# Reading a nanobody interface on a glutaredoxin domain

The surface covered by this nanobody is a patch of loops and adjoining helices on a glutaredoxin domain-containing protein from Planctomycetota. All structures and binding effects here are computed, and only experiments could confirm them.

Target: MNPTGELLVFTQETCPKCDEAKKKLKAAGMEYKEIRVDTIEGRAEFALHISSINTTPAFYYNGAEYRKVEDVLKQRGK

Starting nanobody: QVQLQESGGGLVQPGGSLRLSCAASGLTFPINSASWYRQAPGKERELVATTIGSSGSAQYADSVKGRFTISRDNAKNTVSLQMNSLKPEDTAVYYCNLLVDEGGGGRFYWGQGTQVTVSS

A model of the two together, with the target as the first chain:
């Protein structure tokens, strides 16, 4: 179950953009769950939440998908 | 520019084997992971096999474990799915999917699919 307000961050091994996004989230104090799409479980979770984005990192927050961490941070008022 | 084409599908009797291949053209970036999906009529697309991160090992759906093997042929730059002990429920269109390290992140590419039919 994905509780309301939980941020999912879809990443992969060896991903500078993923690393940068995680740093920005931590600096903003925003908790998240990292989901590796280079695993069977992570790909299944990606398919449940992400329909139009074909890149990593990808973000799912409060029922919406995002390509940019900055847009996710706007949802917290930061 | 990147295009994926599957081959090796066809009609086979139960208990038979097929080997699917995925050829990539226009690929200039490293492959992070390679995956095979399948979709039967009236069903959702499902992941059947994927390579895992830097270890090079593979994961499989429970329904195909012990029967299917994903591999990569570095000499030919192809990704393959060896399918043994085929059953009628393996009948589906099979799709190759690549996660490619691109621009500091990743990007998914899909093939057009190849039909596998397991029938008496």
């Amino acid at each position: 179950m994905n509780p309301t307000g939980e941020l999912l961050v879809f990443t992969q091994e060896t991903c500078p953009k993923c690393d940068e996004a995680k740093k920005k989230l931590k600096a903003a104090g925003m908790e998240y769950k990292e989901i590796r799409v280079d695993t069977i479980e992570g790909r299944a979770e990606f398919a449940l939440h992400i329909s139009s984005i074909n890149t990593t990192p990808a973000f799912y927050y409060n029922g919406a998908e995002y390509r940019k961490v900055e847009d996710v941070l706007k949802q917290r008022g930061k | 520019q990147v295009q994926l084409q599957e081959s090796g599908g066809g009609l086979v009797q139960p208990g038979g084997s097929l080997r699917l291949s995925c050829a990539a053209s226009g690929l200039t970036f490293p492959i992070n992971s390679a995956s095979w999906y399948r979709q039967a009529p009236g069903k959702e697309r499902e992941l059947v096999a994927t390579t895992i991160g830097s270890s090079g090992s593979a994961q499989y759906a429970d329904s195909v474990k012990g029967r299917f093997t994903i591999s990569r042929d570095n000499a030919k730059n192809t990704v393959s799915l060896q399918m043994n002990s085929l059953k009628p429920e393996d009948t589906a269109v099979y799709y190759c999917n690549l996660l490619v390290d691109e621009g500091g992140g990743g990007r998914f590419y899909w093939g057009q699919g190849t039909q596998v039919t397991v029938s008496s």

Residues are numbered sequentially along each chain, without an antibody numbering scheme. Mutations are always in the binder, and each mutant is built on and compared with the current lead, initially the starting nanobody.

## Mutant 1

What does G56K do in CDR2?

Predicted affinity is essentially unchanged. Neither glycine nor lysine keeps a lasting contact with the target, which probably explains the tolerance. The mutation is not kept.

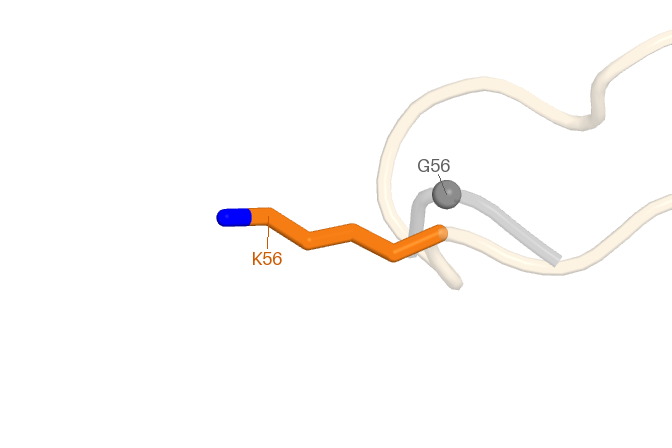
G56K, with no target residue near enough to draw; close-ups show old side chains in gray, new ones in orange and target residues in blue. Dashes in these pictures mark polar contacts in a single prediction; the discussion ignores those that don't recur across predictions.

## Mutant 2

How does L99P/G105A/F108H in CDR3 fare?

Predicted binding is much weaker, and no reliable complex emerges. In the lead, Leu99 rests against target Gln12, while Phe108 lies against target Val37, Arg43, Phe46 and Asn54. Gly105 only grazes the surface. Proline restricts the backbone and histidine is more polar than phenylalanine, so either could be costly, but their effects cannot be separated.

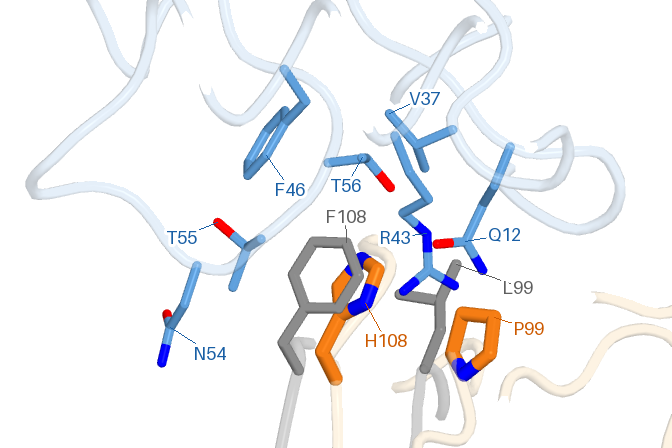
F108H and L99P, with target Gln12, Val37, Arg43, Phe46 and Asn54.

## Mutant 3

What happens with G106A in CDR3?

Predicted affinity falls sharply, leaving the binder's placement uncertain. Gly106 hydrogen-bonds through its backbone to target Thr56, including that residue's main chain. Such a close approach may leave no room for a methyl group, or may require a backbone shape that favors glycine.

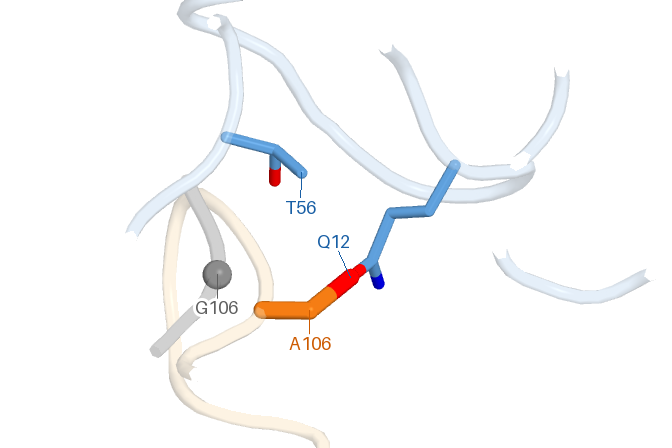
G106A, with target Gln12 and Thr56.

## Mutant 4

What follows from N32Y/G106F, in CDR1 and CDR3?

This mutant is predicted to bind far worse and has no dependable modelled position. Binder Asn32 had touched target Gln12 and hydrogen-bonded to the backbone of target Glu13. Since even alanine is poorly tolerated at binder position 106, phenylalanine could account for the loss, leaving the tyrosine's effect unknown.

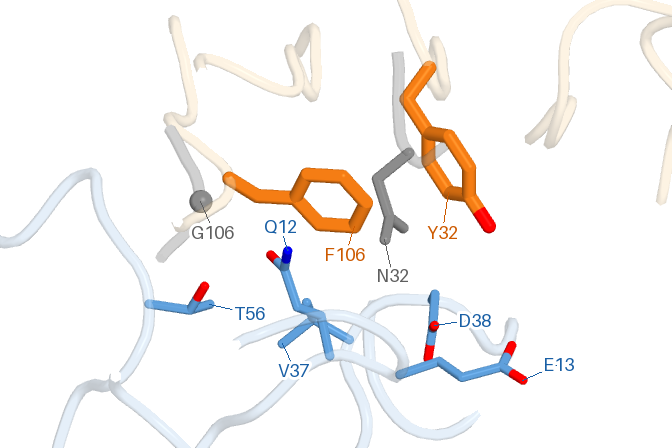
G106F and N32Y, with target Gln12, Glu13, Asp38 and Thr56.

## Mutant 5

How does N32E/S54E/G104Y, spanning all three CDRs, compare?

Predicted affinity decreases steeply. Binder Glu32 sits near the like charge of target Asp38, and the hydrogen bonds from binder positions 32 and 54 to target Glu13 disappear. Binder Tyr104 leans on target Pro16 and Lys17, but glycine's backbone bond to Lys17 is gone.

The framework also shifts, with binder Leu47 leaving target Ile40 and Arg43 for Ala44. Repulsion from this acidic patch is plausible, though no mutation is isolated.

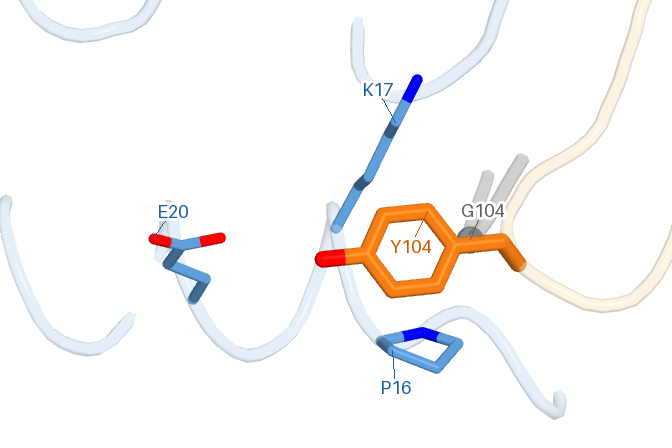
G104Y, with target Pro16, Lys17 and Glu20.

## Mutant 6

What is the effect of N97R/G105K in CDR3?

Predicted binding becomes far weaker, without a trustworthy arrangement of the chains. Binder Asn97 had hydrogen-bonded to target Arg43, and Gly105 lay near target Lys17. Both mutations bring positive charge toward positive residues, which may be unfavorable.

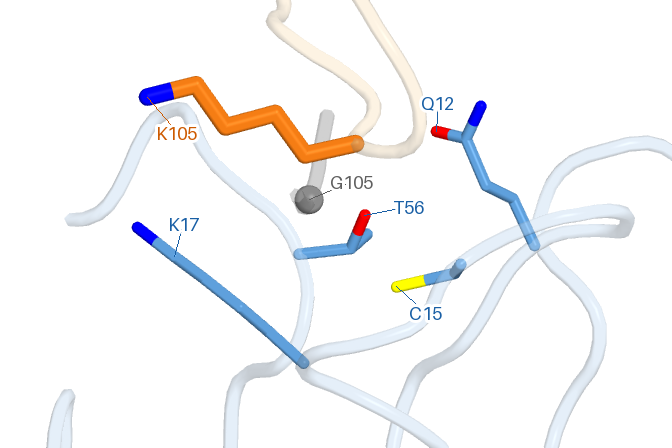
G105K, with target Gln12, Cys15, Lys17 and Thr56.

## Mutant 7

What does T50I/D101N do in CDR2 and CDR3?

Predicted affinity rises. Binder Ile50 retains threonine's contact with target Ile40 and also reaches target Arg43, while Asn101 preserves aspartate's hydrogen bond to target Gln12. A larger nonpolar side chain may suit Ile40, though removing the aspartate's charge could also contribute. Both mutations enter the current lead.

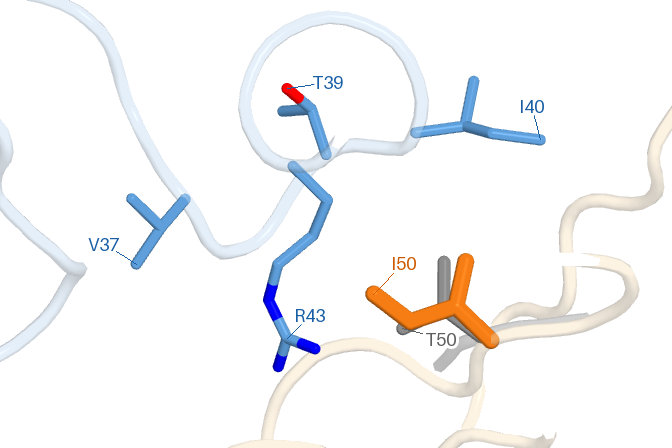
T50I, with target Val37, Thr39, Ile40 and Arg43.

## Mutant 8

How does the CDR3 pair G103E/G105F perform?

Predicted affinity holds about level. Binder Phe105 settles against target Lys17 and Pro57, but Glu103 loses glycine's backbone hydrogen bond to Lys17 and only brushes it. Gain and loss may cancel. The lead stays unchanged.

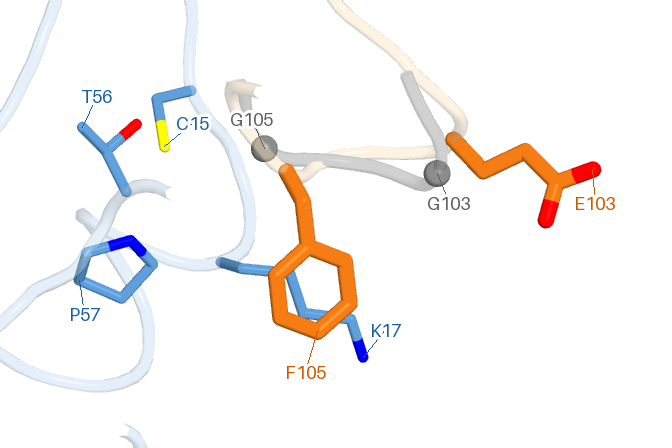
G105F and G103E, with target Cys15, Lys17, Thr56 and Pro57.

## Mutant 9

What comes of S33Y/G105Y/F108Y in CDR1 and CDR3?

The mutant is predicted to bind much worse, and its docking is unresolved. In the lead, binder Ser33 hydrogen-bonds to target Arg43, which binder Phe108 also touches. Position 105 has just accommodated a ring, so crowding at 33 or 108 seems likelier, although neither is tested alone.

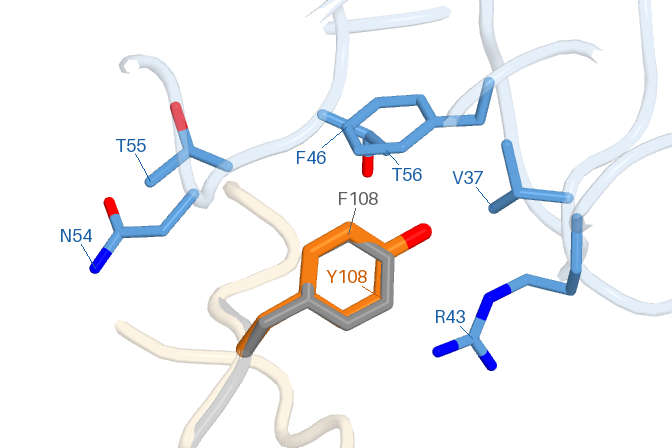
F108Y, with target Val37, Arg43, Phe46 and Asn54.

## Mutant 10

What does I52S change in CDR2?

Predicted binding is stronger. Binder Ile52 had pressed against target Asp38, whereas serine scarcely reaches it, and binder Ile50 gains contact with target Thr39. Removing a bulky hydrophobic group beside a carboxylate may let the loop settle more comfortably. I52S joins the current lead.

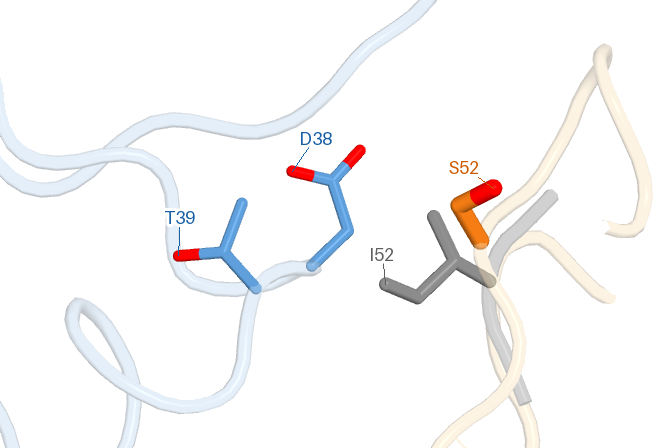
I52S, with target Asp38 and Thr39.

## Mutant 11

How does R107I in CDR3 fare?

There is no appreciable change in predicted affinity. Binder Arg107 had rested on target Thr55, while isoleucine only skims target Asn54 and Thr55. Binder Ser33 regains a hydrogen bond to target Arg43. The arginine appears dispensable, but the mutation is not adopted here.

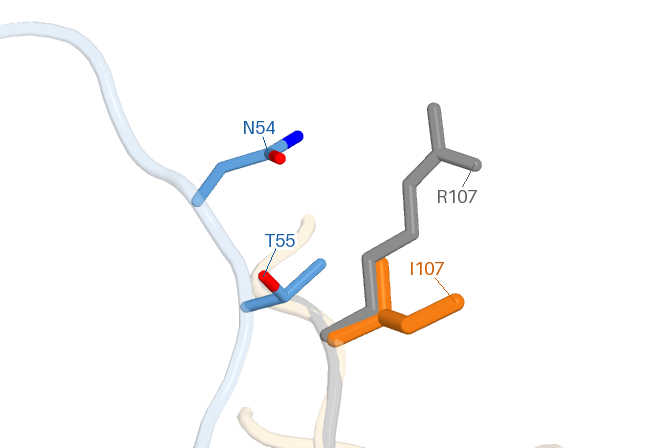
R107I, with target Asn54 and Thr55.

## Mutant 12

What happens with G103T/R107Y in CDR3?

Predicted affinity falls. Binder Thr103 keeps the backbone hydrogen bond to target Lys17, and Tyr107 lies against target Asn54 and Thr55, hydrogen-bonding to the former. These seemingly favorable contacts do not explain the decline, and neither mutation is kept.

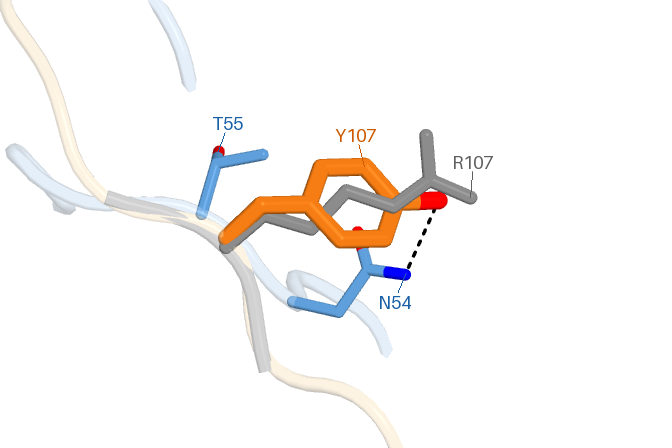
R107Y, with target Asn54 and Thr55.

## Mutant 13

What results from S55G/G56K/R107I in CDR2 and CDR3?

Predicted affinity increases. Binder positions 55 and 56 make no persistent target contact before or after, and Ile107 trades arginine's contact with target Thr55 for a glancing one. Nearby, binder Gly53 gains backbone hydrogen bonds to target Glu13 and Asp38, and binder Gln59 reaches target Thr39. Binder Ser54 loses its side-chain bond to Glu13.

G56K and R107I were each neutral earlier, so Gly55 may help reshape CDR2, but the gain could require the combination. All three pass into the current lead.

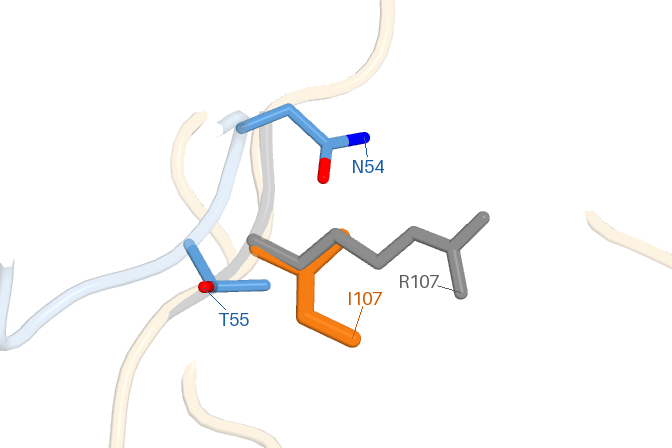
R107I, with target Asn54 and Thr55.

## Mutant 14

What does L99G do in CDR3?

Predicted affinity decreases greatly. Glycine gives up almost all of leucine's contact with target Gln12. Hydrogen bonds vanish from binder Ser35 to target Arg43, binder Gly53 to target Asp38, and binder Asn101 to Gln12. New bonds from binder Ser33 and Ser52 evidently fail to compensate. Leucine's bulk probably supports the surrounding interface.

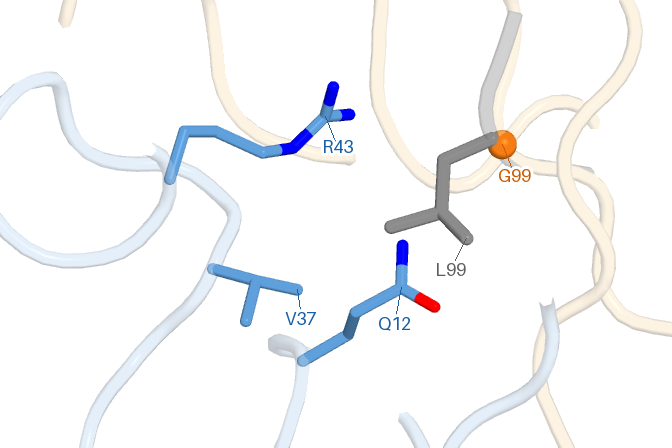
L99G, with target Gln12, Val37 and Arg43.

## Mutant 15

How does S33Y/I50L/G106A, across the CDRs, compare?

Predicted binding is far weaker, with no convincing complex. In the lead, binder Ser33 touches target Asp38, and Ile50 spans target Asp38, Thr39, Ile40 and Arg43. G106A was already damaging alone, so this says little about the other mutations.

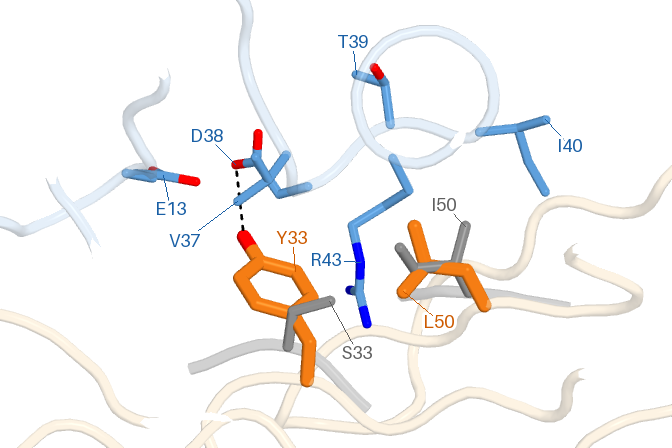
I50L and S33Y, with target Asp38, Thr39, Ile40 and Arg43.

## Mutant 16

What is the effect of S52G/G106R in CDR2 and CDR3?

Predicted affinity falls a long way, and the binding orientation cannot be established. Binder Ser52 had only fleeting contact with target Glu13 and Asp38. Arginine more likely disrupts the close backbone pairing with target Thr56, consistent with every other replacement of binder Gly106.

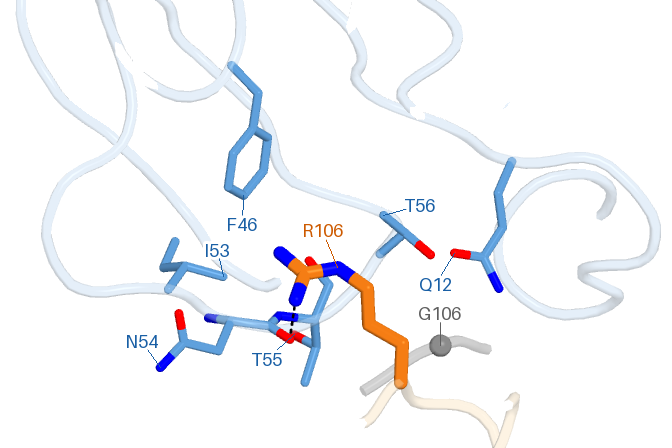
G106R, with target Gln12, Phe46, Asn54, Thr55 and Thr56.

## The final design

Mutant 13 is the best overall, carrying T50I/I52S/S55G/G56K/D101N/R107I. It is predicted to bind far better than the starting nanobody, with a confidently modelled interface.

Final nanobody: QVQLQESGGGLVQPGGSLRLSCAASGLTFPINSASWYRQAPGKERELVAITSGSGKSAQYADSVKGRFTISRDNAKNTVSLQMNSLKPEDTAVYYCNLLVNEGGGGIFYWGQGTQVTVSS

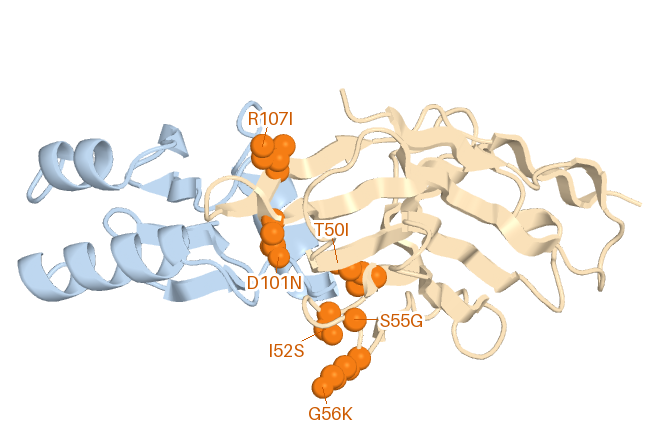
The final complex, with the target pale blue, the binder pale orange and side chains that differ from the start as orange spheres.

## What this target wants

The predictions favor a CDR3 that approaches the target closely through its backbone. The clearest needs are glycine at binder position 106, against target Thr56, and a substantial side chain such as Leu99, against target Gln12. Binder Gly103 and Gly104 bond to target Lys17, while Phe108 covers target Val37, Arg43, Phe46 and Asn54, though these binder positions were never changed alone.

Around target Ile40, the favored design places nonpolar Leu47 and Ile50. Neutral polar binder residues supply hydrogen bonds: Ser35, Tyr37 and Asn97 to target Arg43, and Asn101 to target Gln12. Beside target Glu13 and Asp38, the predictions favor small Ser52 over isoleucine, with the CDR2 backbone providing bonds. Binder positions 56, 105 and 107 appear more permissive.

The predictions argue against adding a side chain at binder position 106 or removing the one at 99. More tentatively, they discourage acidic residues near target Glu13 and Asp38, and positive charge or extra aromatic bulk near target Arg43.